Working through mutations in a nanobody against a PadR domain

The starting design was a 119-residue nanobody (VHH) modeled against a PadR-family transcription regulator N-terminal domain from the Terrabacteria group, with CDR2 lying along a target helix and CDR3 reaching toward a neighboring strand.

Target: MTNSGEYIRGFTNYIILSILAKFDSYGYEMTKIIESVSEHNIQLTEATLYTALKKLKAEEKIVSYSSKNKKGMNRRYYQITPKGKKELKSFRKDWVMIENTLSSLVGGNFKYSRKN

Starting nanobody: QVQLQESGGGLVQAGGSLRLSCAASGITFSGNIMAWYRQTPGKQRERIAIILDDGYTLYVDSVKGRFTISRDDAKNTMYLQMNSLIPEDTAVYYCNLDVGSEDLGIEFWGRGTQVTVSS

Predicted complex (target, then binder):
Amino acid sequence: MTNSGEYIRGFTNYIILSILAKFDSYGYEMTKIIESVSEHNIQLTEATLYTALKKLKAEEKIVSYSSKNKKGMNRRYYQITPKGKKELKSFRKDWVMIENTLSSLVGGNFKYSRKN
Amino acid sequence: QVQLQESGGGLVQAGGSLRLSCAASGITFSGNIMAWYRQTPGKQRERIAIILDDGYTLYVDSVKGRFTISRDDAKNTMYLQMNSLIPEDTAVYYCNLDVGSEDLGIEFWGRGTQVTVSS
């Protein structure tokens, strides 16, 4: 699936913030988490992920630091900030509405009364 | 060897303008994140403007509307246009380059250039 990440692209920032709310992580690891959680059906490109990480860092919603992963490789780790946690909390309030709206519209269960 | 060199600082009267430049050698700006910081004695450096590799910019509130960051990747140079200067803008201004695409998060700093705004 060459465009499987397209389905989640609009949510990339909030996916990153949600992962980092659980633990500090680095870019490659986050791509593997997304792939694993989707049971290998959704793959986000590194380019898309790093574009989002750059903006989140510039907006001070995350910070970065250098550290070694479990294999001893140097990686740029990211950590969510209080600003990032606030934005994630705000998005999570909206998520219920977004989820219900998508289920209705995409699933075809919506009702609409046309004039005429 | 990577070197960043700021220029364009100096003394200016309040209400005046300055344009700072940052030139790089040993590394290209293309693909990298650039920022301007400033520091007054006894305080930590403050990031005042950042420009991403796609041209996206952010400013701190104290300079928003007065300062403009830009980059010319073909000339390997970043700029800070500073308008409507006030005495509180007096500081040493530093150029920063962040190699942050997907690697070790390596940063480079310039030596700084003094900006002094007199009333």

Numbering is sequential along each chain rather than by an antibody scheme. All structures and outcomes here were computed, and none was confirmed by experiment.

On the helix, the nanobody's I33, L52 and D53 met target K54, the last through a salt bridge. Its L52 and Y56 rested on target K55, its R47, I50 and L58 touched target A58, and its Y56 hydrogen-bonded to target E59. In CDR3, D98 formed salt bridges with target K57 and R76, E102 lay against target Y50, and the L104 backbone bonded to target S66. All mutations below were in the nanobody, and each variant was built on and compared with the current lead, initially this design.

Y56W/L104Y appeared to compromise predicted binding, and the starting design stayed. No reliable pose emerged, so there were no new contacts to inspect. Tryptophan lacks the hydroxyl that Y56 could offer target E59, but either mutation could have been responsible.

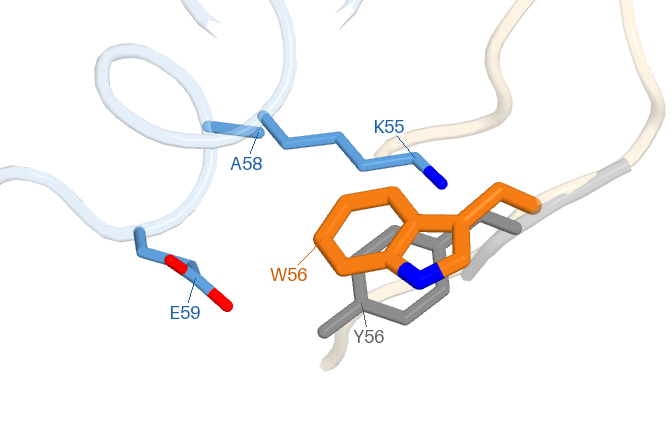
Y56W beside target K55, A58 and E59, with the old side chain gray, the new one orange and target residues blue. Each close-up shows one of several predicted models, with close polar atoms joined by dashes; the description keeps to bonds found in a majority of the models.

The E102W/L104F variant was predicted to bind more tightly and became the current lead. Where E102 had touched only target Y50, tryptophan nestled among target G27, Y28, T31, E46, L49 and Y50, hydrogen-bonding to E46 and, through its backbone, to Y78. F104 traded the bond to target S66 for packing on N74, while nanobody D103 gained bonds to the backbone of target G27 and Y28. Burying a large ring between helices seemed the likeliest benefit, although the mutations were not tried separately.

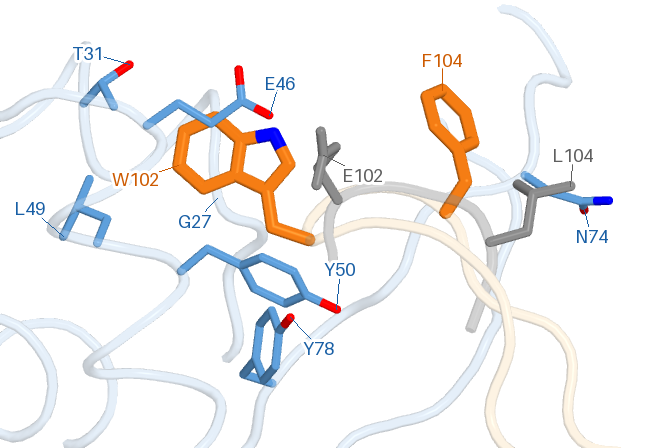
E102W and L104F with target G27, T31, E46, L49, Y50, N74 and Y78.

The predicted effect of D98E/S101T was strongly favorable, and both were carried forward. E98 kept the salt bridges to target K57 and R76, perhaps more comfortably with its extra methylene. S101 had only grazed target Y50 and R76, whereas T101 made a backbone hydrogen bond to R76, and nanobody D103 now packed on target R75. The gain came despite nanobody R47 losing contact with target E60 and W102 losing its bond to target E46. It could not be assigned to either mutation alone.

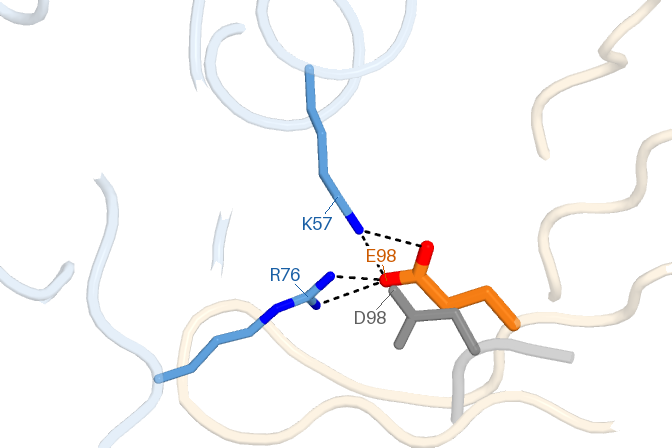
D98E with target K57 and R76.

Modeling T101L suggested severely impaired binding, so threonine stayed. The backbone bond to target R76 disappeared and leucine found no stable contact, although nanobody W102 picked up target L53. Since leucine has the same backbone groups, I inferred that the larger, nonpolar side chain changed how the loop sat.

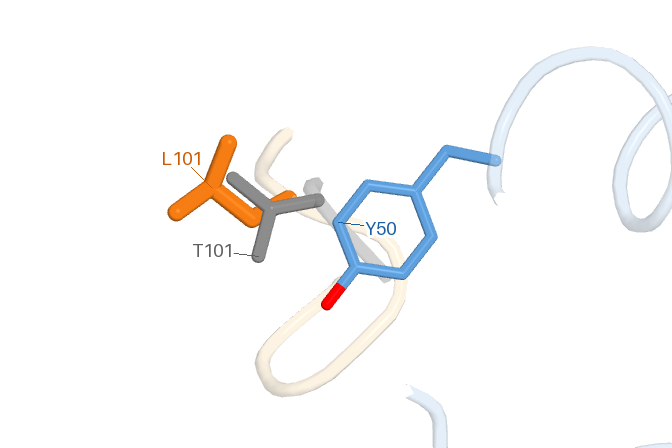
T101L near target Y50.

I33L/D103E appeared to weaken predicted binding greatly and was dropped. In the current lead, I33 packed on target K54, while D103 packed against and salt-bridged target R75 and shared a backbone-to-backbone bond with R76. The variant had no dependable pose. Both mutations looked conservative, but moving a branch point or lengthening an acid can upset a close fit, and either might have done so.

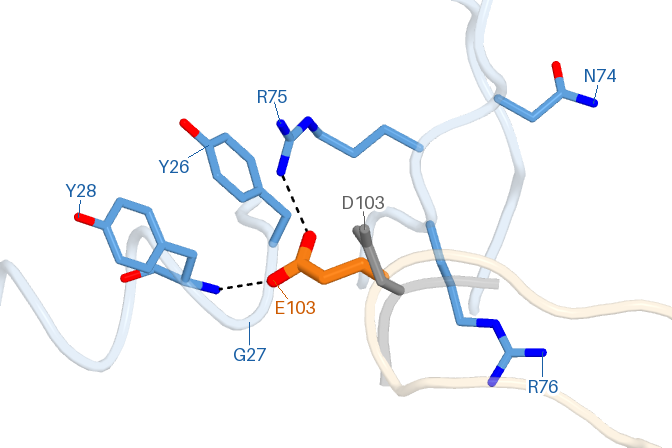
D103E with target Y26, G27, Y28, N74, R75 and R76.

The F104M variant was expected to bind far less tightly and was not kept. By this stage F104 was making a backbone hydrogen bond to target R76. Methionine only brushed that residue, and nanobody D103 stopped packing on target R75. A flexible side chain may have supported this stretch of loop less well than the ring.

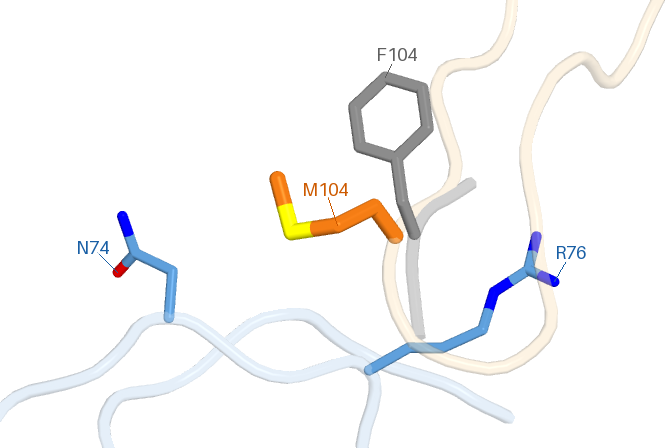
F104M with target N74 and R76.

The computed effect of L58F was favorable, making it the current lead. Leucine had been packing on target E59, while phenylalanine covered both A58 and E59, and nanobody Y56 added packing on E59. D103 lost its packing on target R75 here too, so that contact was apparently dispensable. Alanine leaves an open patch on a helix, which a broad ring plausibly covered better.

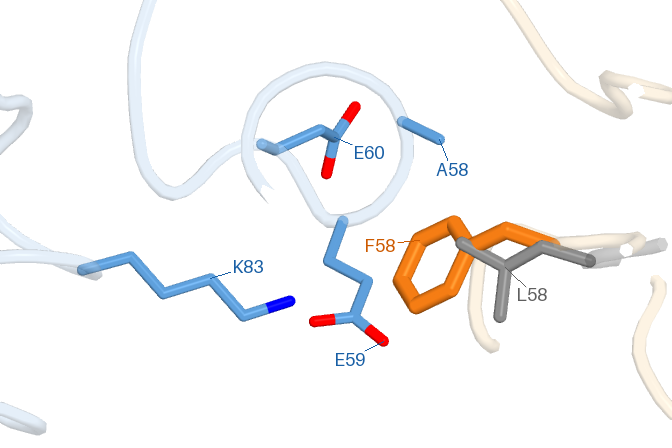
L58F with target A58, E59, E60 and K83.

When G100F was modeled, it appeared to impair binding, and glycine stayed. Glycine had hardly touched target Y50, whereas phenylalanine packed on Y50, K54 and R76 and made a backbone bond to Y50. However, the backbone bonds from nanobody T101 to target R76 and from W102 to target Y78 both vanished. The added bulk probably pulled the loop off the strand, costing more than the new packing returned.

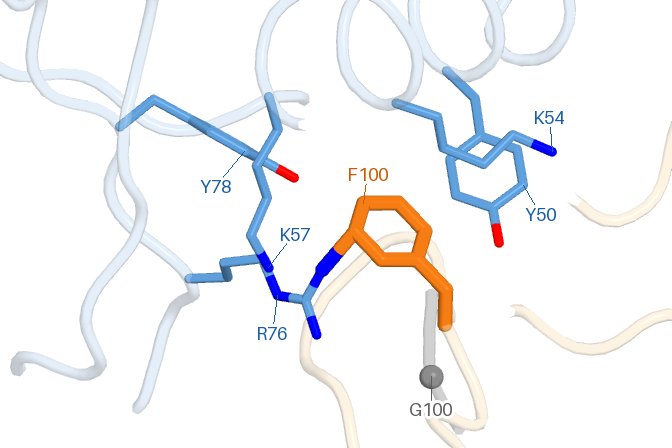
G100F with target Y50, K54, K57, R76 and Y78.

F104V/G105Q appeared neutral for predicted binding, leaving the current lead unchanged. Valine lost the backbone bond to target R76 and had no lasting contact. Q105, replacing a glycine that had only skimmed R76, hydrogen-bonded to target K57 and R76, packed on R76 and bonded to it through its backbone. Nanobody E98 lost its salt bridge to that arginine, and T101 its backbone bond. Glutamine may have made up for these losses by gripping the same residue.

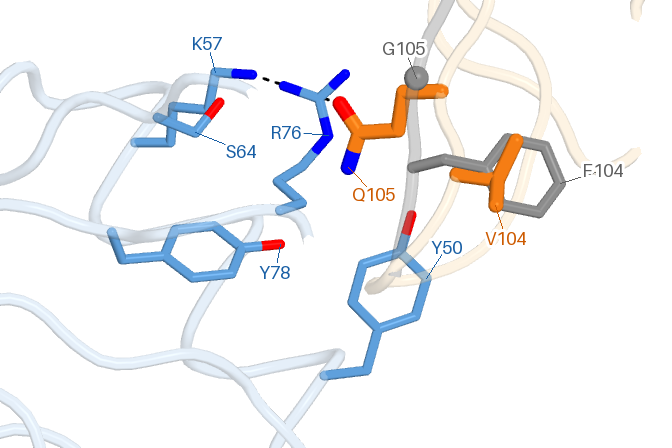
G105Q and F104V with target Y50, K57, S64, R76 and Y78.

The Y56H/T101W variant was predicted to bind much less tightly and was set aside. Tyrosine had packed on target K55 and E59 and hydrogen-bonded to E59, but histidine scarcely reached K55. W101 lost the backbone bond to target R76, only grazing it and E46. Nanobody L52 also came off target K55, and W102 off target T31. With both parts of the interface disturbed, the damage could not be apportioned.

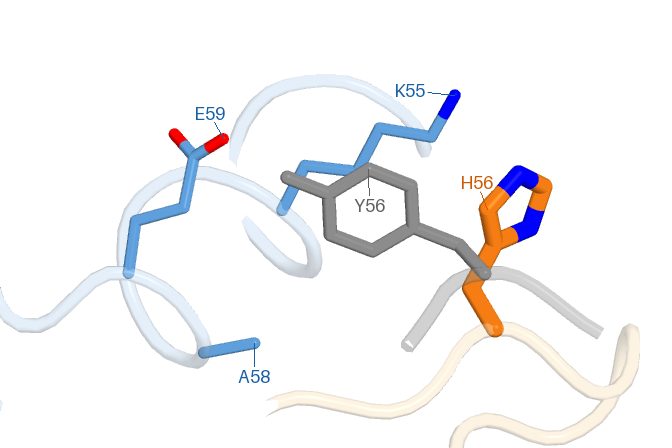
Y56H with target K55, A58 and E59.

The predicted effect of G100P/T101V was strongly detrimental, and neither was retained. Both new residues made backbone bonds to target Y50, and proline packed on it, in place of glycine's glancing contact and threonine's bond to target R76. Nanobody W102 regained its bond to target E46 but lost Y28 and Y78. Proline restricts the backbone and valine lacks threonine's hydroxyl, so either could have redirected the loop.

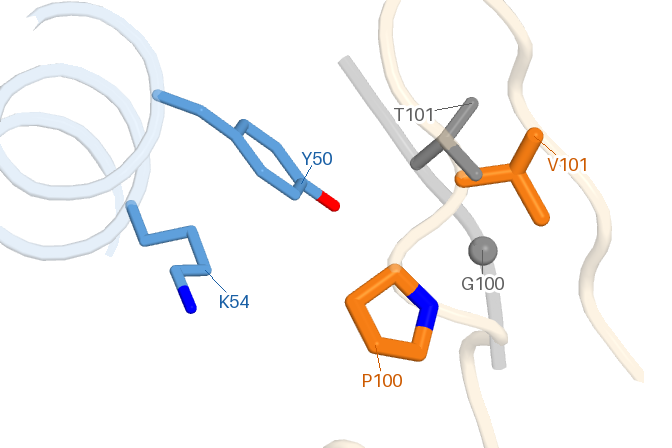
T101V and G100P with target Y50 and K54.

In the model, I33V/G100L appeared to impair binding badly, and the current lead stood. The shorter valine nearly lost isoleucine's contact with target K54. L100 packed on target Y50, K54 and R76, and the backbone bonds of nanobody T101 and W102 to the strand disappeared. That repeated the G100F pattern, suggesting trouble with bulk at 100, though valine may have contributed.

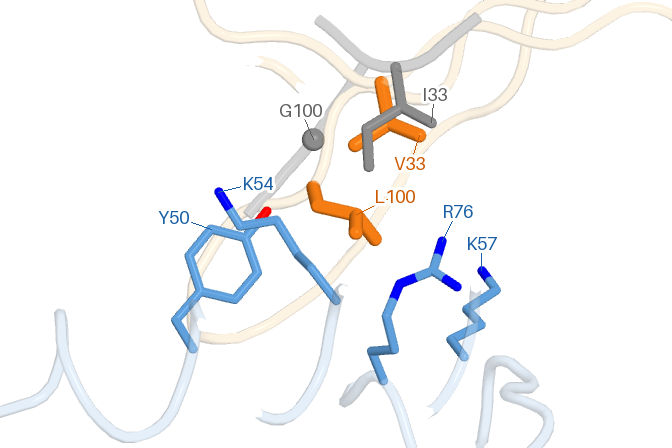
G100L and I33V with target Y50, K54, K57 and R76.

W102R appeared to compromise predicted binding, so tryptophan stayed. Arginine formed a salt bridge with target E46 and still packed on Y50, but gave up the packing on G27, Y28, T31 and L49 and the backbone bond to Y78. Nanobody T101 also lost its bond to target R76. This single mutation suggested that filling the pocket mattered more than pairing with its acid.

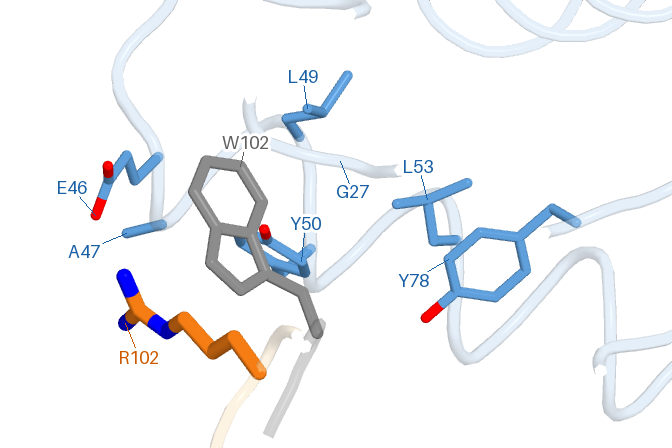
W102R with target G27, E46, A47, L49, Y50, L53 and Y78.

The Y56Q variant was expected to bind less tightly and was dropped. Glutamine made only fleeting contact with target K55 and none with E59, with no changes noted elsewhere. Although it can donate hydrogen bonds, it apparently lacked the reach and flat surface that let tyrosine lie across both side chains.

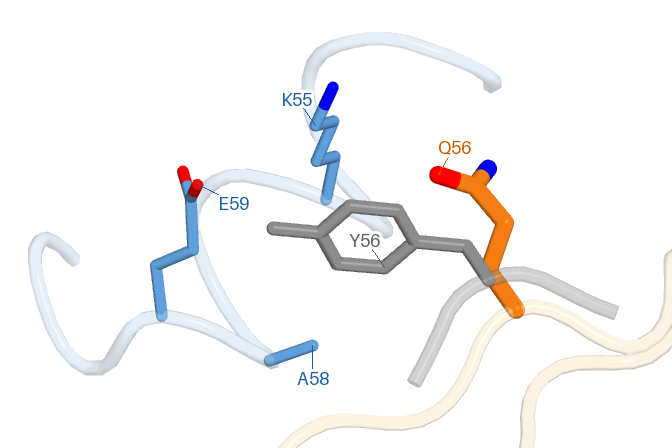
Y56Q with target K55, A58 and E59.

The computed effect of Y56A/E98D was detrimental, so the current lead remained. Alanine kept none of tyrosine's contacts with target K55 and E59. D98 still salt-bridged target K57 and R76, though nanobody T101 lost its backbone bond to R76. Losing tyrosine alone could plausibly explain the result, so it did not settle whether glutamate was preferable at 98.

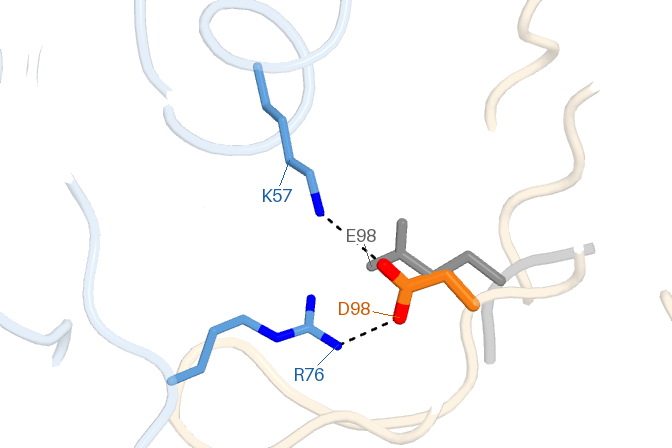
E98D with target K57 and R76.

Modeling E98N/G105L pointed to greatly impaired binding, and it was not adopted. Neutral asparagine lost the salt bridges to target K57 and R76 and made no consistent contact. L105 packed on R76, which glycine had only brushed, while nanobody T101 lost its bond to R76 and W102 came off target Y28. Removing the acid beside two basic residues was a plausible cause, but leucine's share was unknown.

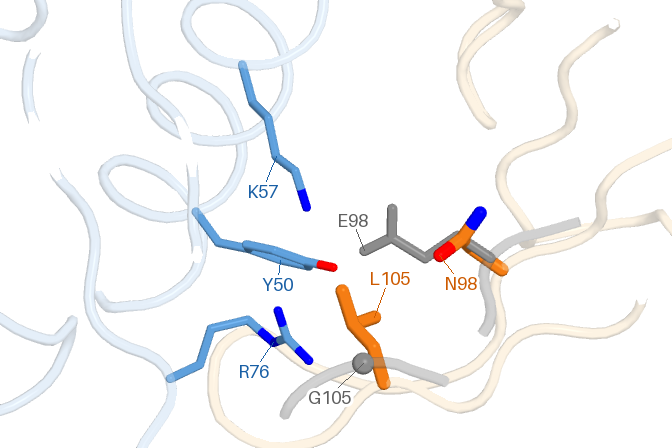
G105L and E98N with target Y50, K57 and R76.

D54F/G105D appeared to reduce predicted binding and was not kept. Both original residues had made only marginal contact. F54 now packed on target T51 and K55, and D105 salt-bridged target K57 and R76 and packed on R76. Nanobody G100 gained a backbone bond to target Y50, while W102 lost its bond to target Y78. These mostly promising contacts did not clearly explain the outcome.

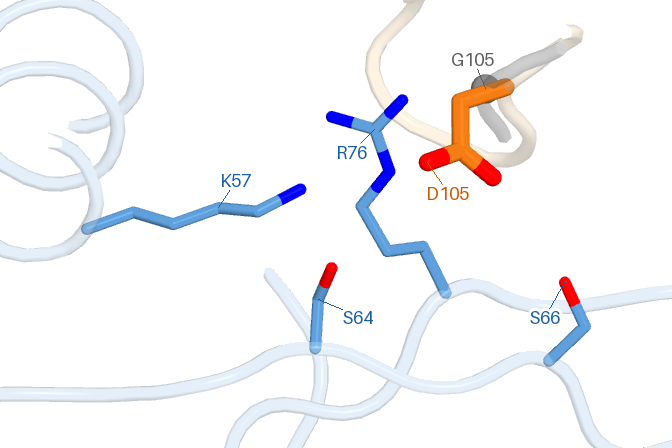
G105D with target K57, S64, S66 and R76.

The best design overall was therefore L58F/D98E/S101T/E102W/L104F, which had a confidently modeled interface and was predicted to bind far better than the start.

Final nanobody: QVQLQESGGGLVQAGGSLRLSCAASGITFSGNIMAWYRQTPGKQRERIAIILDDGYTFYVDSVKGRFTISRDDAKNTMYLQMNSLIPEDTAVYYCNLEVGTWDFGIEFWGRGTQVTVSS

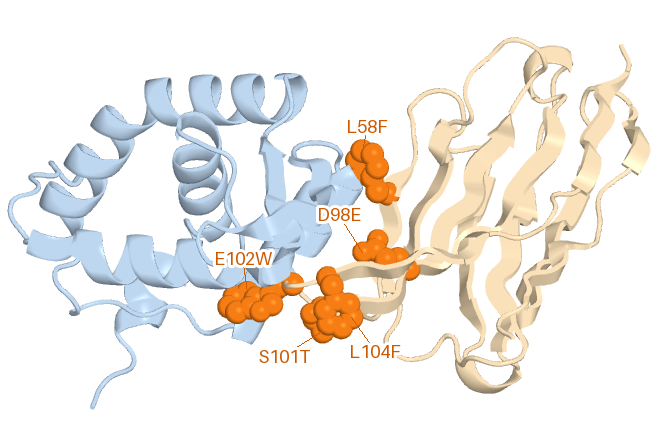
The whole final complex, with the target pale blue, the nanobody pale orange and side chains that differ from the start as orange spheres.

On this target's helix from K54 to E59, the predictions favored aromatic cover: tyrosine at nanobody 56, packing on target K55 and bonding to E59, and phenylalanine at 58 over target A58 and E59. Nanobody I33, I50 and L52 supplied nonpolar packing around them, with D53 paired to target K54 and R47 to target E60. In CDR3, they favored tryptophan at 102 in the pocket lined by target Y28, T31, L49 and Y50, an acid at 98 facing target K57 and R76, and aspartate at 103 facing target R75, although the evidence for the acids came from paired mutations.

The predictions also favored keeping the CDR3 backbone against target R76 and Y78, with glycine at nanobody 100, threonine at 101 and phenylalanine at 104. Valine at 104 was tolerated alongside glutamine at 105. They argued against bulk at 100 or 101, methionine at 104, arginine at 102 and smaller replacements for Y56. Extra packing or salt bridges generally did not pay when the loop lost its existing hold on the target strand.